# Shaping a nanobody against holo-[acyl-carrier-protein] synthase

The target is holo-[acyl-carrier-protein] synthase from Neisseria meningitidis serogroup C / serotype 2a, the enzyme that attaches a phosphopantetheine arm to acyl carrier protein.

Target sequence: MIYGIGTDIVSLKRIIRLNKKFGQAFAGRILTPEELLEFPQAGKPVNYLAKRFAAKEAFAKAVGTGIRGAVSFRNIGIGHDALGKPEFFYGPALSKWLEEQGISRVSLSMSDEEDTVLAFVVAEK

The binder is a nanobody of 115 residues, starting from: QLQLVESGGGLVQAGGSMRLSCAASRNIIDYIMGWHRQAPGKQRELVAKIYDDIINYADSVKGRFTISRDNTKNTVYLQMNSLKVEDTAVYYCAAEHAETDDYYWGQGTQVTVSS

This is the structural model for those sequences.
Amino acid sequence: MIYGIGTDIVSLKRIIRLNKKFGQAFAGRILTPEELLEFPQAGKPVNYLAKRFAAKEAFAKAVGTGIRGAVSFRNIGIGHDALGKPEFFYGPALSKWLEEQGISRVSLSMSDEEDTVLAFVVAEK
Amino acid sequence: QLQLVESGGGLVQAGGSMRLSCAASRNIIDYIMGWHRQAPGKQRELVAKIYDDIINYADSVKGRFTISRDNTKNTVYLQMNSLKVEDTAVYYCAAEHAETDDYYWGQGTQVTVSS
Repeated sequence: MIYGIGTDIVSLKRIIRLNKKFGQAFAGRILTPEELLEFPQAGKPVNYLAKRFAAKEAFAKAVGTGIRGAVSFRNIGIGHDALGKPEFFYGPALSKWLEEQGISRVSLSMSDEEDTVLAFVVAEK
Repeated sequence: QLQLVESGGGLVQAGGSMRLSCAASRNIIDYIMGWHRQAPGKQRELVAKIYDDIINYADSVKGRFTISRDNTKNTVYLQMNSLKVEDTAVYYCAAEHAETDDYYWGQGTQVTVSS
């Protein structure tokens, strides 16, 4: 059963500008500790940041809270399964919160074109 | 067109506190909001800036000043604690659009810190 859905569209121009203006504060705000360790190895740093920003905003919309409390940029991680499909992983506080809400699975799809990234998220209960 | 109006400036003793406000004529959610200051005979310098909850401070004010925003009131604040004579300046509110080249300034508010 669908708990909620969320979408977000992010301009690379916005990410470029925010990254330039805020530097490490921007990346540190939107990446999990695990993602921060991975980030220096990203071949396309702006694209890496944009995808995670869009996915985490879409996640927050899908679960209905927006970014607040346990639903935070630093608790929502994006990784990939064995087939290369994007998937979420969670900090302990968010894992617990999802269980308390009865949310059993959260699916992620992303697309990018030229200077835009789209994330689409479905939360299931 | 985005209009910015600063208020809250005035005279304060060293060690004191003051809160500046910047009221915007429209929604500020898509803007990088900031406070700058210009002391007599000096260049204008960044004090603090904020986008959403992402914040940067100049080193000279870290730990003493706090920037915040209230999007429902289209207002940005600068809480200034432990004020020093060196903080004496005209303080300007600035708004920079996160995606375009749009940039707006307020007219400024005088802050004077007496010893």

The target site is mostly helical, with basic R14, R17, K21 and R29, acidic E57, and nonpolar L18, F22, A25, F26, I30, F53 and F73. Loops add I67 and S72. Numbering runs sequentially along each chain and follows no antibody scheme.

Nothing here is measured in a lab: structures and outcomes alike are computed predictions. Each variant is made from the best design so far, the template, and compared with it.

## Y103E

What happens when a CDR3 tyrosine becomes glutamate? Y103E ranks slightly better and becomes the template. The starting nanobody cannot be placed reliably on the target, and binder E103 makes no consistent contact, so the contacts do not explain the gain.

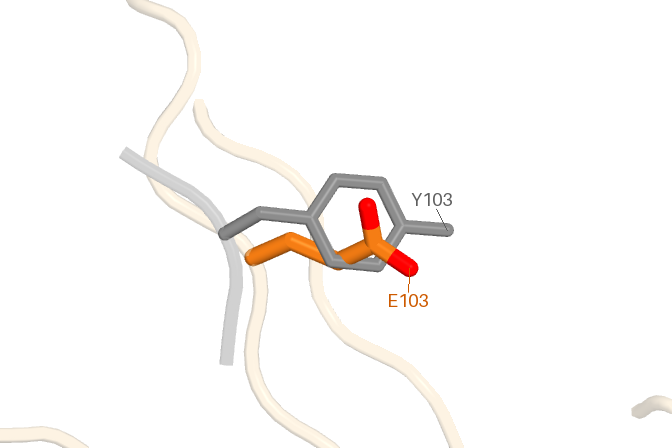
Y103E, with the old side chain gray and the new one orange; target residues, blue in close-ups, are too distant to appear here. The close-ups each come from a single predicted structure, whose polar contacts are dashed; the discussion ignores those that don't recur across predictions.

## D52E, I55E and E99Y

How do D52E and I55E in CDR2 fare alongside E99Y in CDR3? The variant is predicted to bind worse, and the template stays.

In the template, binder D52 sits near the like-charged target E57, binder I55 grazes target F22 and A25, and binder E99 rests against target R14. The variant has no dependable placement. Putting a charge beside nonpolar residues at position 55 may be costly, but the substitutions are not tested separately.

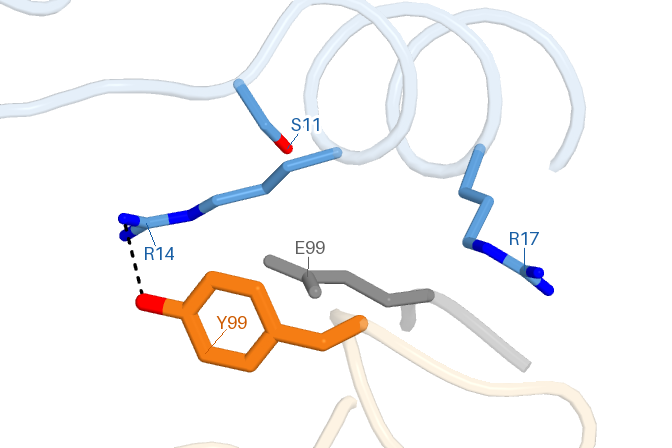
E99Y, with target S11, R14 and R17.

## I54L and A98S

What about I54L in CDR2 with A98S in CDR3? The pair is predicted to be severely damaging and is dropped.

Binder I54 nestles against target F22, F26 and R29, while binder A98 lies against target R14. After the substitutions, the binding geometry is uncertain. Leucine branches farther from the backbone than isoleucine and may fit the aromatic patch poorly, though the serine could also be responsible.

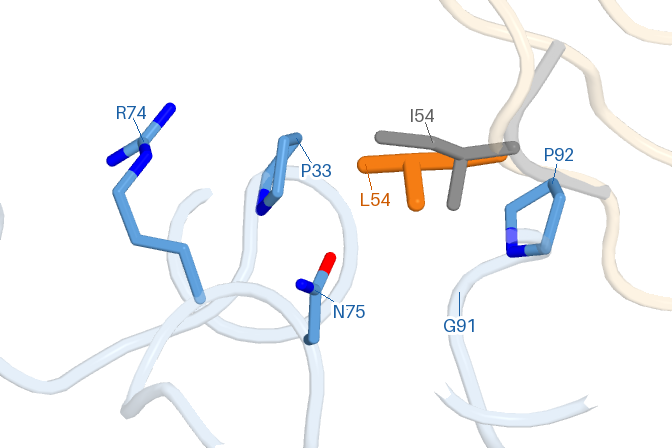
I54L, with the old binder laid onto the new pose and target P33, R74, N75, G91 and P92 drawn.

## N56L and H97D

Where do N56L in CDR2 and H97D in CDR3 take the design? Together they are predicted to be slightly advantageous, and both carry forward.

Binder L56 meets target F22 as the asparagine does, and plausibly suits the ring better. Binder D97 only brushes target R17, giving up the histidine's backbone hydrogen bond. Elsewhere, binder I54 gains target A25, D52 leaves the vicinity of target E57, and D53 loses a backbone hydrogen bond to target R29. Neither substitution can be credited alone.

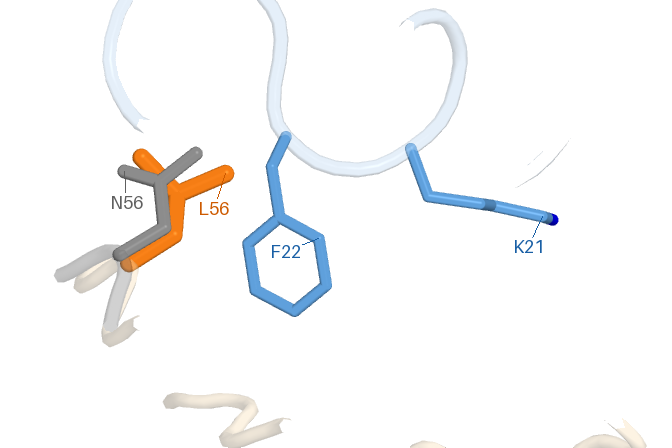
N56L, with target K21 and F22.

## Y51I, I55V and D101W

What follows from Y51I and I55V in CDR2 plus D101W in CDR3? This variant ranks far worse, leaving the template unchanged.

Binder Y51 hydrogen-bonds to target R14 and leans on target L18 and F22, while binder D101 forms a salt bridge with target R17. Their replacements lack the hydroxyl and the charge, and no reliable pose emerges. Those losses seem likelier causes than shortening binder I55, which only skims target F22 and A25.

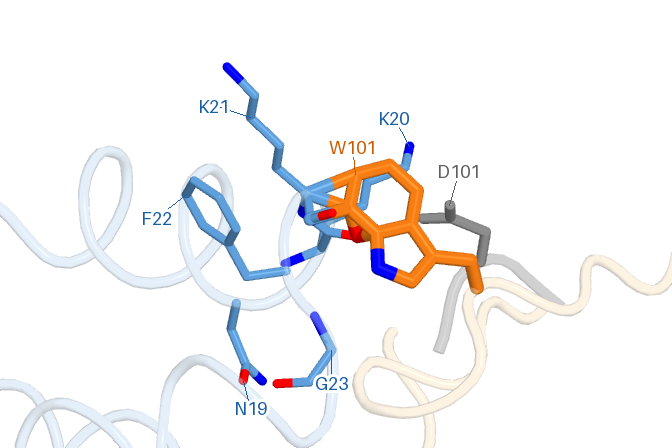
D101W, with the old binder laid onto the new pose and target N19, K20, K21, F22 and G23 drawn.

## I54V and E96Y

How does the nanobody respond to I54V in CDR2 with E96Y in CDR3? It is predicted to bind more weakly, so neither is kept.

Valine trims a side chain that contacts target F22, A25, F26 and R29, and tyrosine removes binder E96's salt bridge to target K21. The variant's placement is uncertain, and either loss could account for the result.

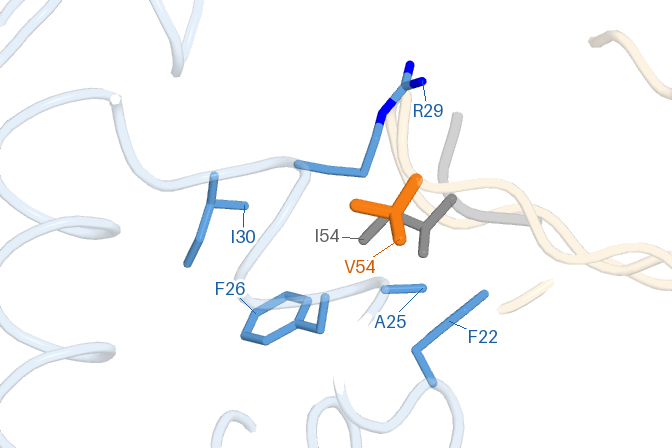
I54V, with target F22, A25, F26, R29 and I30.

## D52E, A98T and E99Y

What if D52E and E99Y come with A98T? This variant is predicted to bind better and becomes the template.

In CDR3, binder A98 has only glancing contacts and E99 simply lies against target R14, whereas T98 and Y99 both press against that arginine and hydrogen-bond to it. In CDR2, where D52 has no steady partner, E52 reaches target F73 despite nearing target E57. Binder Y51, D53 and I54 gain target F53, I67 and I30 respectively, while D53 gives up its salt bridge to target R29.

The earlier setback with D52E and E99Y may therefore reflect I55E, although A98T and the changed template also distinguish these variants.

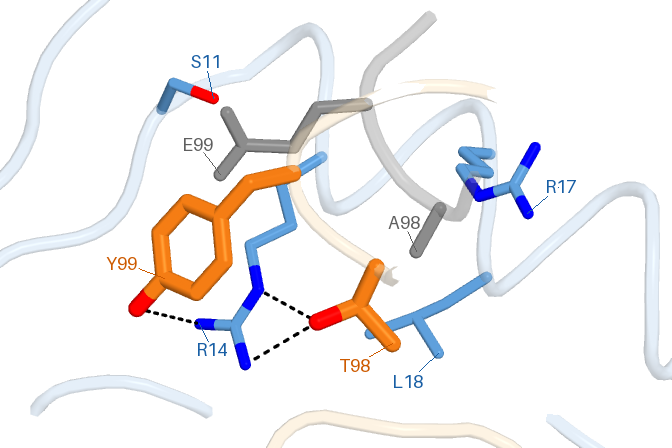
E99Y and A98T, with target S11, R14, R17 and L18.

## T98Y

What does a larger side chain, T98Y, do in CDR3? It ranks worse, and threonine stays.

Binder T98 hydrogen-bonds to target R14. Tyrosine bonds to that residue's backbone instead and spreads across target R14, R17 and L18. But the pose shifts: binder I32 loses target L18, and binder Y51 loses target F53 and its hydrogen bond to R14. The bulk seems to displace useful contacts, outweighing new salt bridges from binder E52 and D53.

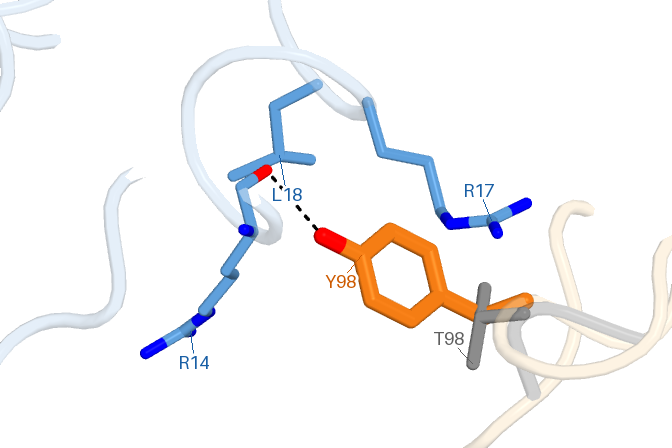
T98Y, with the old binder laid onto the new pose and target R14, R17 and L18 drawn.

## E52D, D97R and T98R

And E52D in CDR2, combined with D97R and T98R in CDR3? The variant is predicted to bind far more weakly and is set aside.

In the template, binder D97 and T98 sit by target R17 and R14, so arginines there could be repelled. Shortening binder E52 may also cost its contact with target F73. With no trustworthy pose for the variant, both remain inferences.

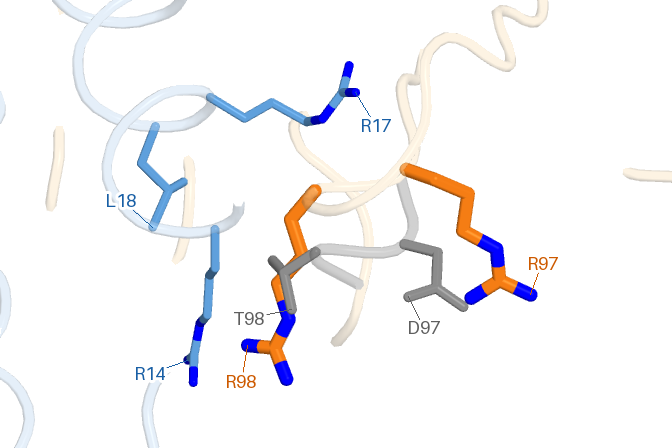
T98R and D97R, with target R14, R17 and L18.

## K49L

What comes of K49L in CDR2? The substitution is predicted to be damaging, so the template keeps lysine.

Binder K49 lies against target F22 and hydrogen-bonds to the backbone of target K21. Leucine touches both, but its side chain cannot donate that bond, which may help position the nanobody. Binder I32, Y51 and E52 also lose target K21, F53 and F73 respectively.

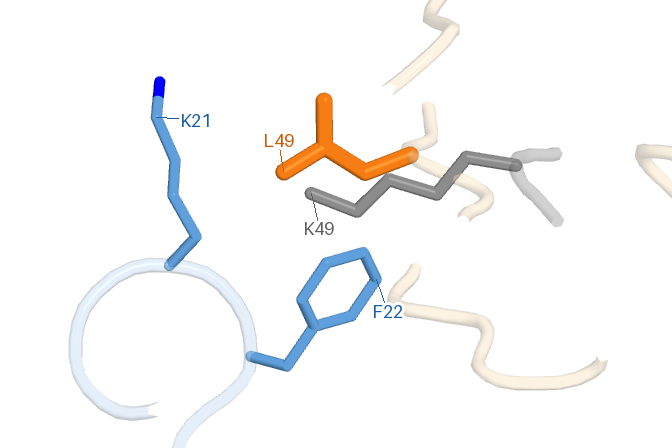
K49L, with target K21 and F22.

## I32L

How does I32L fare in CDR1? It is predicted to be tolerated, ranking about the same, and is not adopted.

Binder I32 contacts target L18, K21 and F22. Leucine lets go of L18, while binder D101 gains packing against target R17 and a salt bridge to target K21. These changes may roughly cancel.

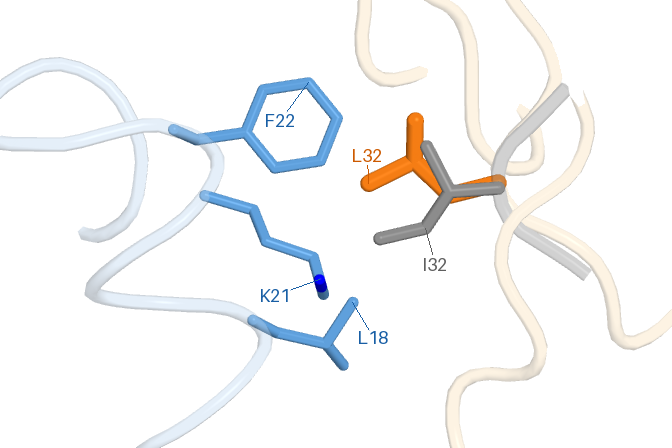
I32L, with target L18, K21 and F22.

## D53W

What happens with D53W in CDR2? It ranks far worse, and aspartate remains.

Binder D53 contacts target I67. Tryptophan keeps that contact and adds target E57, F73 and a backbone hydrogen bond to target R29. Yet its binder neighbours Y51, E52 and I54 lose target F53, F73 and I30 respectively. As at position 98, a large ring appears to gain contacts at its neighbours' expense.

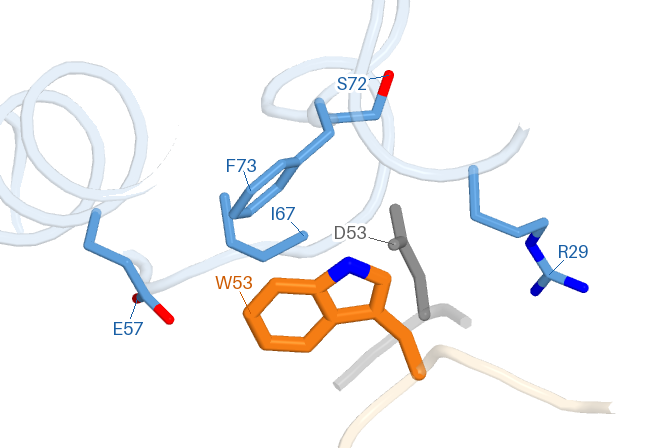
D53W, with target R29, E57, I67, S72 and F73.

## T100S

What does removing a methyl group through T100S do in CDR3? The variant is predicted to bind slightly more tightly and becomes the template.

Binder T100 hardly reaches target R17, whereas S100 makes a backbone hydrogen bond to it. The unbranched serine may let the loop settle closer.

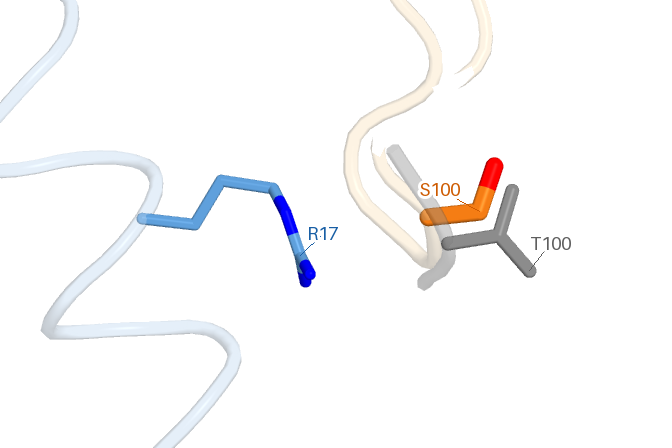
T100S, with target R17.

## E52D

What does E52D do by itself in CDR2? It is predicted to bind far worse, so glutamate stays.

Both acids sit near target E57, but only the longer glutamate reaches target I67 and F73. With aspartate, binder Y51 also loses target F53, and binder D53 loses target I67 and its hydrogen bond to the F73 backbone. Reach seems decisive in this template, and this substitution may explain part of the decline seen with D97R and T98R.

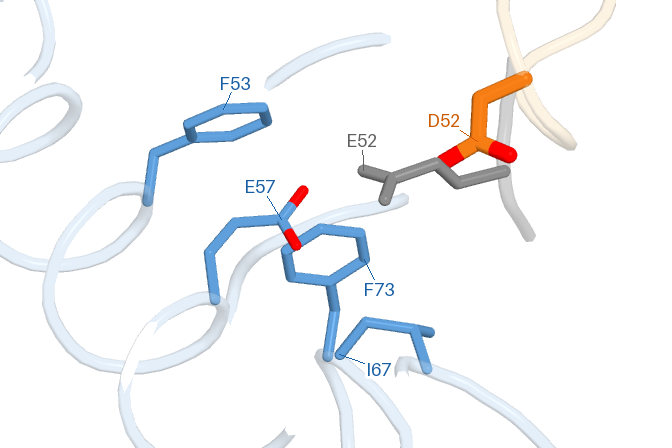
E52D, with target F53, E57, I67 and F73.

## The resulting design

The best design carries D52E, N56L, H97D, A98T, E99Y, T100S and Y103E. It ranks far better than the start, and its interface is predicted with moderate confidence.

Final sequence: QLQLVESGGGLVQAGGSMRLSCAASRNIIDYIMGWHRQAPGKQRELVAKIYEDIILYADSVKGRFTISRDNTKNTVYLQMNSLKVEDTAVYYCAAEDTYSDDEYWGQGTQVTVSS

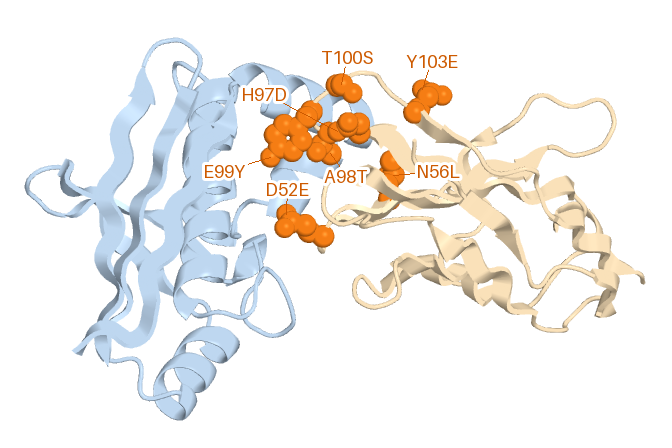
The final complex, with the target pale blue, the binder pale orange and side chains that differ from the start as orange spheres.

## What does this target want from a binder?

The predictions favor a nonpolar core around target F22, supplied by binder I32, Y51, I54 and L56. Position 32 also accepts leucine. Isoleucine looks safest at 54 and tyrosine at 51, though their replacements are tested only in combinations. Single substitutions support lysine at 49, which bonds to the target backbone, and glutamate at 52, which reaches target I67 and F73.

Along the target's basic helix, the predictions favor acids and hydrogen-bonding residues in CDR3: E96 facing target K21, T98 and Y99 facing target R14, and S100 and D101 facing target R17.

They disfavor shortening binder position 52, placing leucine at 49, and introducing large rings at 53 or 98. Less certainly, they argue against arginines at 97 and 98, an acid at 55, and losing the acids at 96 and 101. Above all, they favor side chains that fit while preserving their neighbours' contacts.